Reshaping a nanobody against L-threonylcarbamoyladenylate synthase

The target, L-threonylcarbamoyladenylate synthase from an unclassified Diapherotrites (possibly one domain of it): MNVGIKTAVFVLKKNGVIVYPTETSYGIGCKISDIKSIKRIREIKQDRKKPFVILVSSKEMAQKFAEINPEAEKLLEEFKGNLTLIVPKKTRGTELIPKEVSEKTIALRISSNEIANSIVETIGEPIISTSANLSGKKPIYSFKEAVKILGKKVDFIFDAKTLAENEPSTIYDVQEKKIVRKGKTTLKEIETFRKSFIKKMAKK

The starting binder, a 113-residue nanobody: QVQLQESGGGLVQPGGSLRLSCAASGTDLSEFPKGWYRQAPGKERELVASILPTGRILYAESVEGRFTISRDNVKNTLYLQMNSLKPEDTAMYYCRDQFTGSWGQGTQVTVSS

In silico complex, binder last:
Amino acid sequence: MNVGIKTAVFVLKKNGVIVYPTETSYGIGCKISDIKSIKRIREIKQDRKKPFVILVSSKEMAQKFAEINPEAEKLLEEFKGNLTLIVPKKTRGTELIPKEVSEKTIALRISSNEIANSIVETIGEPIISTSANLSGKKPIYSFKEAVKILGKKVDFIFDAKTLAENEPSTIYDVQEKKIVRKGKTTLKEIETFRKSFIKKMAKK
Amino acid sequence: QVQLQESGGGLVQPGGSLRLSCAASGTDLSEFPKGWYRQAPGKERELVASILPTGRILYAESVEGRFTISRDNVKNTLYLQMNSLKPEDTAMYYCRDQFTGSWGQGTQVTVSS
Repeated sequence: MNVGIKTAVFVLKKNGVIVYPTETSYGIGCKISDIKSIKRIREIKQDRKKPFVILVSSKEMAQKFAEINPEAEKLLEEFKGNLTLIVPKKTRGTELIPKEVSEKTIALRISSNEIANSIVETIGEPIISTSANLSGKKPIYSFKEAVKILGKKVDFIFDAKTLAENEPSTIYDVQEKKIVRKGKTTLKEIETFRKSFIKKMAKK
Repeated sequence: QVQLQESGGGLVQPGGSLRLSCAASGTDLSEFPKGWYRQAPGKERELVASILPTGRILYAESVEGRFTISRDNVKNTLYLQMNSLKPEDTAMYYCRDQFTGSWGQGTQVTVSS
């Protein structure tokens, strides 16, 4: 395992805040179980209103922490990295998402970035994902810029050099069947996939 | 160009002490995470102690209470004071910051009766 991934995991286990690469830009994160760090990230971002997205490593992890129906499960897998789903939180069990993240629904994505996915898989719980930029600024795509802006505010910054500049993920509300944030995956693509899925399930 | 040179290793008896030094050039020790890593024979490198940009100090559980990381900004030097050394602490020790792309030679610590 990469020493950078080991260091990120070590810092997260010690209830720290990391900056790490994602498929779109550098993100800031902590374990969802780390309430103090969640509040710390909101202070760093200076934005108390935006909902957090959580990264999961797999559909299995998503199912442990949220209410994922078969259609949502397939959407997450088909469009991973490019599609964030808003789904209901679980109301029972031991893997509950704290209210500090969200109240009734949660926005989650399976990361397509190998480094981010490895960190989440190794930690064994979802991590918070929000863009590393300060509120109202451009996304951060370079390690050097991340260090300049956040180097004294976070506990570790993963050196993934300079990332390709990609569009953010589309945020789609599964229950309301609408796009909340436009991204690379279009509503037409989502609806086309859903129609194909419904036909497939009807023939079973 | 960032350069970090480790020194201060050696052979010591169990219960003994060593102080490792990391002389830095091309970097300000106060600006980025700095840490000590170690690699024991047959094992992967692991973080032992780190001073974070926030001033927070982290230790691996195996060394907490026995090791102390510190820095001297005048000498631009990072230290690892290792007390109550155990045979399990035998390893090659490295200092590193986030800009260092490759590992240096390190400094060997051997704890043997």

The site combined helical target residues, including Val3, Thr7, Phe10, Lys14, Phe143 and Val147, with a loop running from Gly151 to Phe156. The nanobody met it with all three CDR loops and part of its framework. Residues are numbered sequentially along each chain, not by an antibody scheme.

Every structure and change in binding here was computed, not measured. Each mutant was compared with the parent sequence, meaning the best design up to that point.

Mutant 1. Binder Leu52 to Phe and Phe99 to Trp enlarged residues that touched the target's Asp155 and its Phe143/Val147 patch, respectively. With these swaps included, the binder was predicted to underperform the parent sequence. It had no reliable pose, so crowding by the larger rings is only a guess.

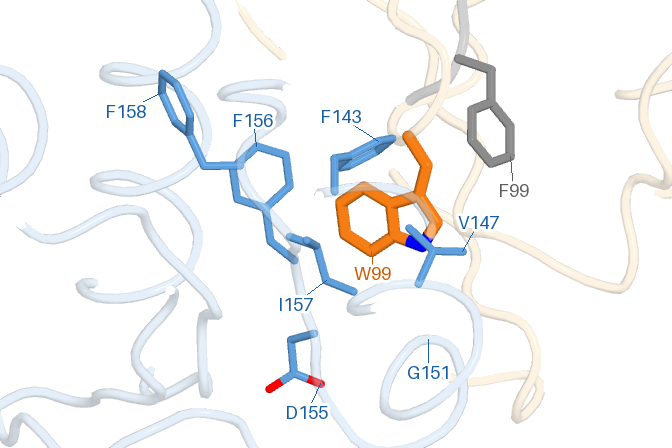
Phe99 to Trp, overlaid on the parent's pose near Phe143 and Val147, with the old side chain gray, the new one orange and target residues blue. Only one of the repeated predictions is pictured each time, with dashes for its possible hydrogen bonds; some don't hold up in repeat predictions, and the text doesn't count them.

Mutant 2. Thr54 to Asp and Tyr59 to Pro altered CDR2, where Thr54 lay against target Lys153 and Tyr59's backbone hydrogen-bonded to target Lys14. Predicted binding was diminished, and the model could not place the binder with confidence. Proline may have distorted the backbone, or Asp54 may have been repelled by the target's Asp155.

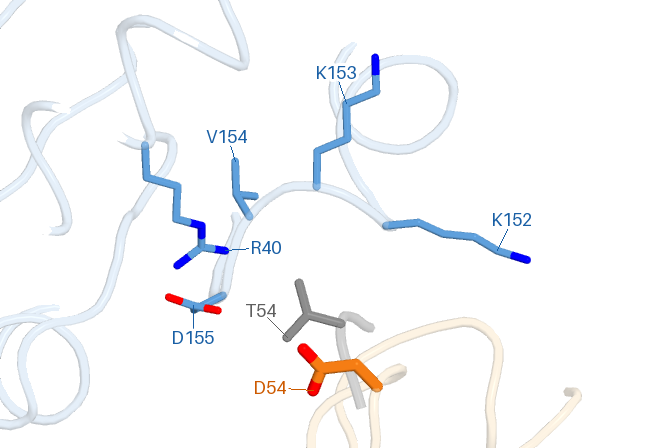
Thr54 to Asp, with target Arg40, Lys153 and Asp155.

Mutant 3. Arg56 to Gly came with Gln98 to Asp. Arg56 had hydrogen-bonded to the target backbone at Lys14 and Asn15, while Gln98 touched Phe156 and bonded to the backbone of Ile157. Predicted affinity was compromised. No dependable pose emerged, but glycine cannot supply arginine's side-chain bonds, and aspartate brought charge to a greasy patch.

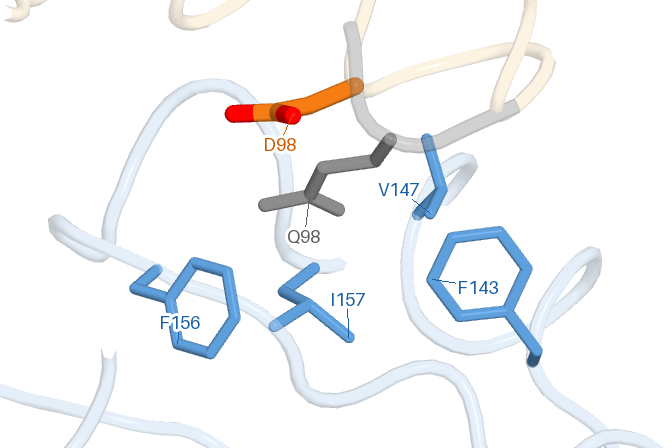
Gln98 to Asp, near target Phe143, Phe156 and Ile157.

Mutant 4. The swaps were Thr54 to Leu, Leu58 to Val and Tyr59 to Lys. Thr54 had touched target Lys153, Leu58 had rested on Phe10 and Lys14, and Tyr59 had bonded to Lys14. Our model estimated that binding fell sharply. The pose was uncertain, though valine may have been too short, or the new lysine repelled by Lys14.

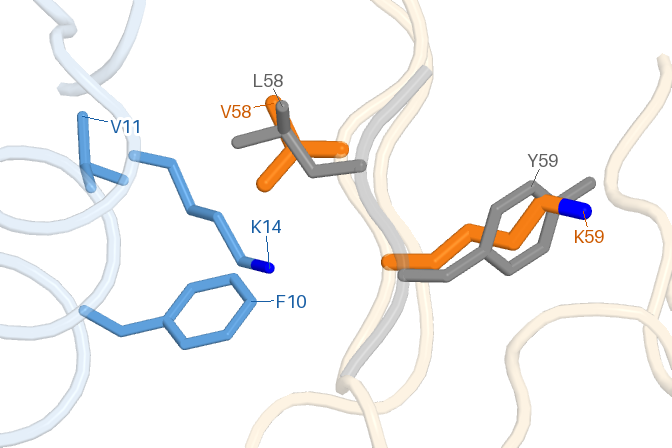
Leu58 to Val and Tyr59 to Lys, facing target Phe10, Val11 and Lys14.

Mutant 5. Leu52 to Ala trimmed the residue against target Asp155, and Gln98 to Glu charged the one beside Phe156 and Ile157. Computed binding deteriorated versus the parent sequence, with no trustworthy pose. As with Asp98, an acid may have suited this nonpolar neighborhood poorly, although neither was tested alone.

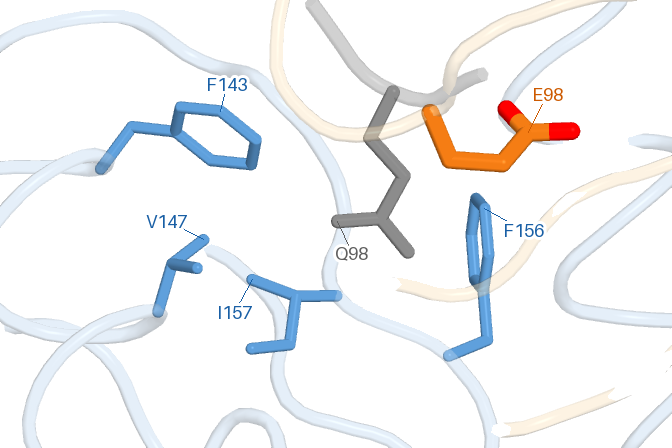
Gln98 to Glu, with target Val147, Phe156 and Ile157.

Mutant 6. In CDR1, Phe32 to Leu changed a contact with target Val147, and Pro33 to Phe replaced a residue that only grazed Asp155. This variant gained a great deal of predicted affinity and became the parent sequence. Leu32 touched Val147 and Gly151, while Phe33 reached Thr7 and Phe156. The binder's Glu31 also met Lys152, and its Thr54 hydrogen-bonded to Asp155. The new ring plausibly filled underused space, but the swaps shared the credit.

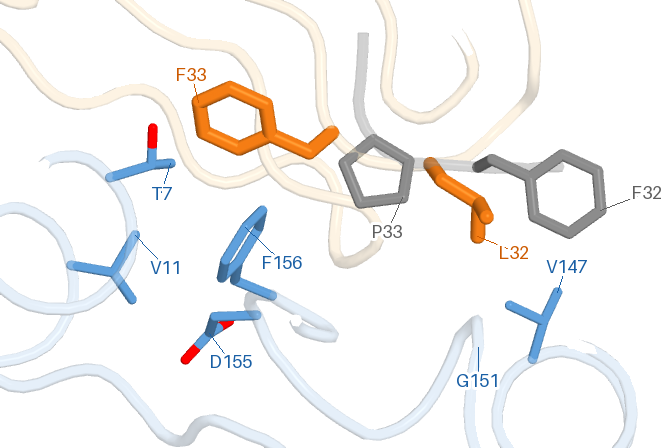
Pro33 to Phe and Phe32 to Leu, among target Thr7, Val147, Gly151 and Phe156.

Mutant 7. Phe33 to Ile, Leu58 to Met and Tyr59 to Glu changed the ring against target Thr7 and Phe156, along with two neighbors of Lys14. With all three included, the binder was expected to fall far behind its parent. Its placement was unresolved, but isoleucine may have left empty some space the ring had filled.

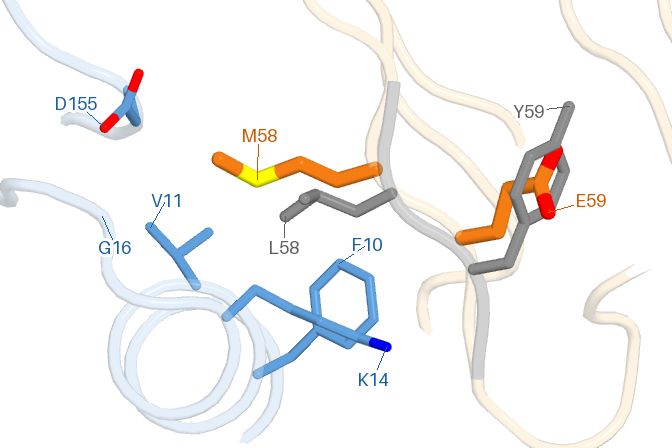
Leu58 to Met and Tyr59 to Glu, near target Phe10, Val11 and Lys14.

Mutant 8. Leu32 to Phe restored the original residue at the contact with target Val147 and Gly151, while Leu52 to Ala and Pro53 to Gly shrank two residues touching Asp155. Modelled binding was enhanced, and all three swaps were carried forward. Phe32 now also reached Lys152, Ala52 still touched Asp155, and Gly53 only brushed the target. A slimmer CDR2 may have settled more easily, as Thr54 gained contact with Lys153 and Val154. Ala52's presence here pointed suspicion at Glu98 in mutant 5.

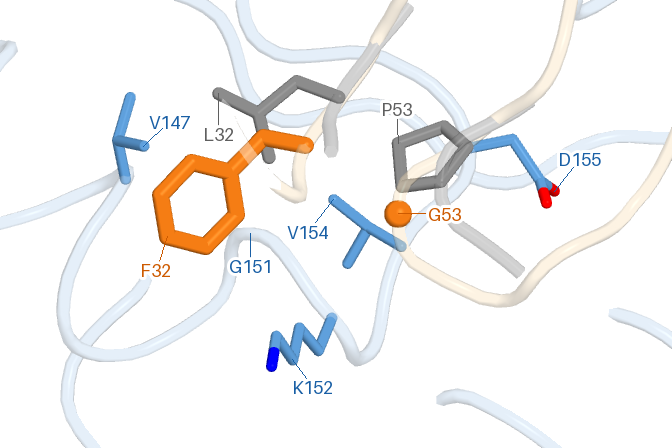
Leu32 to Phe and Pro53 to Gly, with target Val147, Gly151, Lys152 and Asp155.

Mutant 9. Leu29 to Ile changed a residue with no steady target contact. Thr54 to Trp enlarged one that touched target Lys153 and Val154 and hydrogen-bonded to Asp155. Predicted affinity was essentially unaltered, so the parent sequence stayed. Ile29 made no lasting contact either. Trp54 kept the hydrogen bond and lay against Arg40, Val154 and Asp155 but left Lys153, perhaps an even trade.

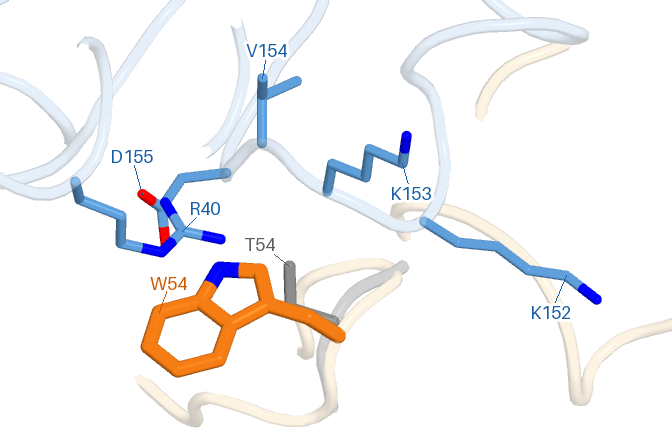
Thr54 to Trp, beside target Arg40, Lys153, Val154 and Asp155.

Mutant 10. Gly53 to Asn, Leu58 to Phe and Tyr59 to Trp all added bulk. Gly53 had skimmed the target loop, Leu58 had covered Phe10, Val11 and Lys14, and Tyr59 had bonded to Lys14. The model estimated a steep drop in binding. Asn53 bonded to Gly151's backbone, but Phe58 exchanged Phe10 for Asp155, and Trp59 lost the Lys14 bond. The binder's Glu31 and Phe32 both let go of Lys152, suggesting that the bulk had shifted the fit.

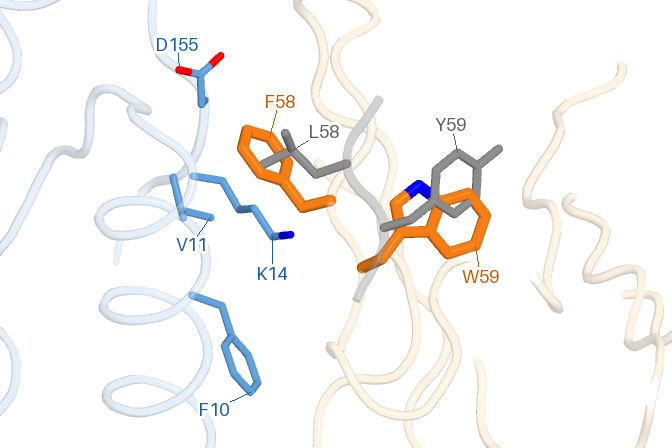
Leu58 to Phe and Tyr59 to Trp, with target Phe10, Lys14 and Asp155.

Mutant 11. Thr54 to Trp returned at the contact with target Lys153, Val154 and Asp155, now alongside Gln98 to Thr. Gln98 by then touched Phe143 and Val147 and still bonded to Ile157's backbone. Computed binding improved, making this the parent sequence. Trp54 sat as in mutant 9, while Thr98 kept the nonpolar contacts without the hydrogen bond. That comparison hinted that compact, uncharged threonine helped, although it was never tested alone.

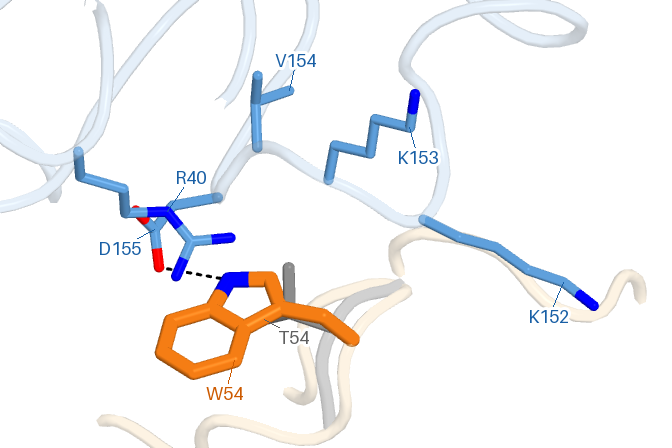
Thr54 to Trp, shown with target Arg40, Val154 and Asp155.

Mutant 12. Phe33 to Ile removed the ring against target Thr7 and Phe156, while Ala52 to Lys and Gly53 to Lys lengthened the small residues by Asp155 and Lys152. The variant lost much of its predicted affinity and had no convincing pose. Besides the missing ring, the new lysines may have crowded a loop already carrying the positive Lys152 and Lys153.

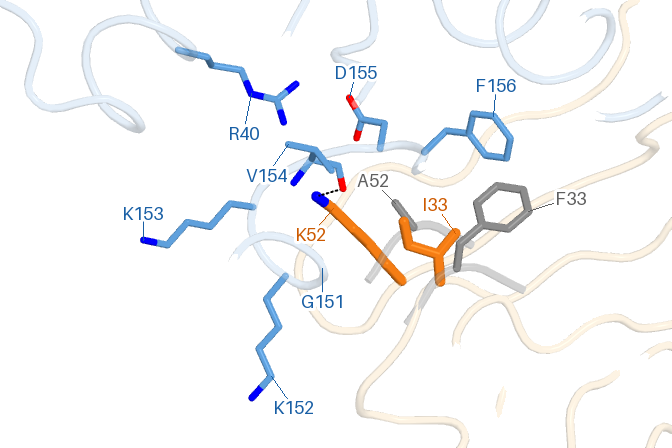
Phe33 to Ile and Ala52 to Lys, near target Lys152, Asp155 and Phe156.

Mutant 13. Glu31 to Trp and Arg56 to Met replaced residues that now formed salt bridges with target Lys152 and Asp155, respectively. Arg56 also still held the backbone of Lys14 and Asn15. With these swaps, the binder was predicted to trail its parent badly. The model settled on no clear arrangement, but neither replacement could pair with a charge, a likely cost.

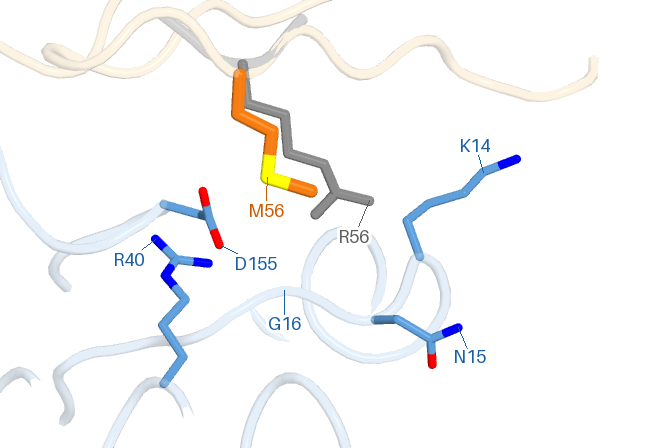
Arg56 to Met, with target Lys14, Asn15 and Asp155.

Mutant 14. Trp54 to Gln and Arg56 to Tyr changed both residues bonded to target Asp155, including the ring that covered Arg40 and Val154. Predicted binding was greatly diminished, and the pose was unreliable. Glutamine offers less packing surface, and tyrosine, like glycine and methionine before it, lacks arginine's charge and forked hydrogen-bonding tip, so either could have mattered.

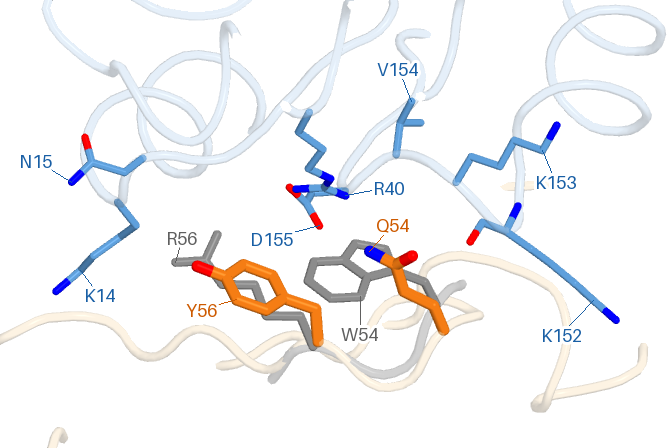
Trp54 to Gln and Arg56 to Tyr, near target Lys14, Asn15, Arg40 and Asp155.

Mutant 15. Phe32 to Val shortened the residue spanning target Val147, Gly151 and Lys152, and Tyr59 to Leu changed the one bonded to Lys14. Modelled affinity was compromised. Leu59 kept the backbone bond and Trp54 picked up Lys152, but Val32 made only faint contact with Val147. Lost reach at position 32 seemed the likelier cause.

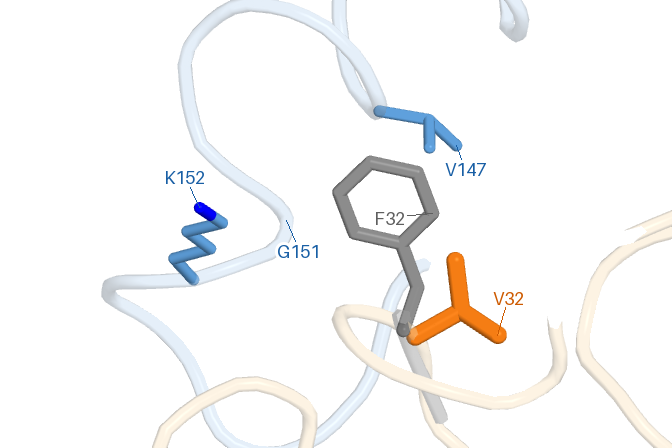
Phe32 to Val, facing target Val147, Gly151 and Lys152.

The best design was mutant 11, which had a confidently modelled interface and was predicted to bind far better than the start. It carried Pro33 to Phe, Leu52 to Ala, Pro53 to Gly, Thr54 to Trp and Gln98 to Thr.

Its sequence: QVQLQESGGGLVQPGGSLRLSCAASGTDLSEFFKGWYRQAPGKERELVASIAGWGRILYAESVEGRFTISRDNVKNTLYLQMNSLKPEDTAMYYCRDTFTGSWGQGTQVTVSS

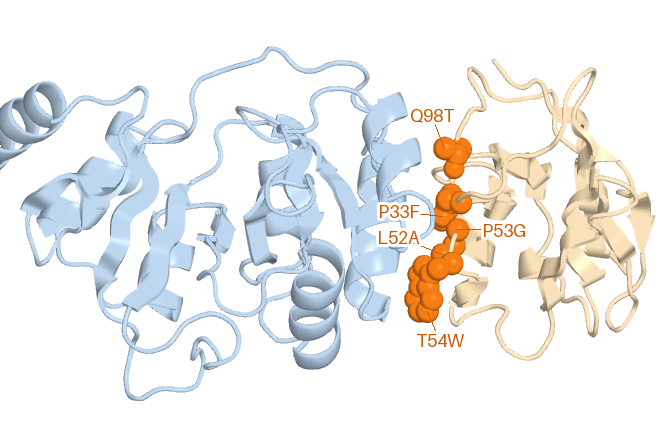
The final complex, with the target pale blue, the binder pale orange and side chains that differ from the start as orange spheres.

So what did this target want? The predictions favored large nonpolar side chains in CDR1, with Phe33 against target Thr7 and Phe156, and Phe32 reaching from Val147 to Lys152. Uncharged Thr98 joined Phe99 on the target's Phe143/Val147 patch. In CDR2, they favored small residues at 52 and 53, Trp or Thr at 54 to hydrogen-bond with Asp155, Leu58 against Phe10, and position 59's backbone bond to Lys14. Glu31 and Arg56 supplied the charges opposite Lys152 and Asp155. The framework's Tyr37, Glu44, Arg45, Leu47 and Trp103 held the target's first helix and were never varied.

The predictions disfavored acids at 98, bulky additions at 52 and 53, Val at 32, Ile at 33, and replacing Glu31, Arg56 or Leu58. Since every mutant combined swaps, these preferences remain inferences about individual positions.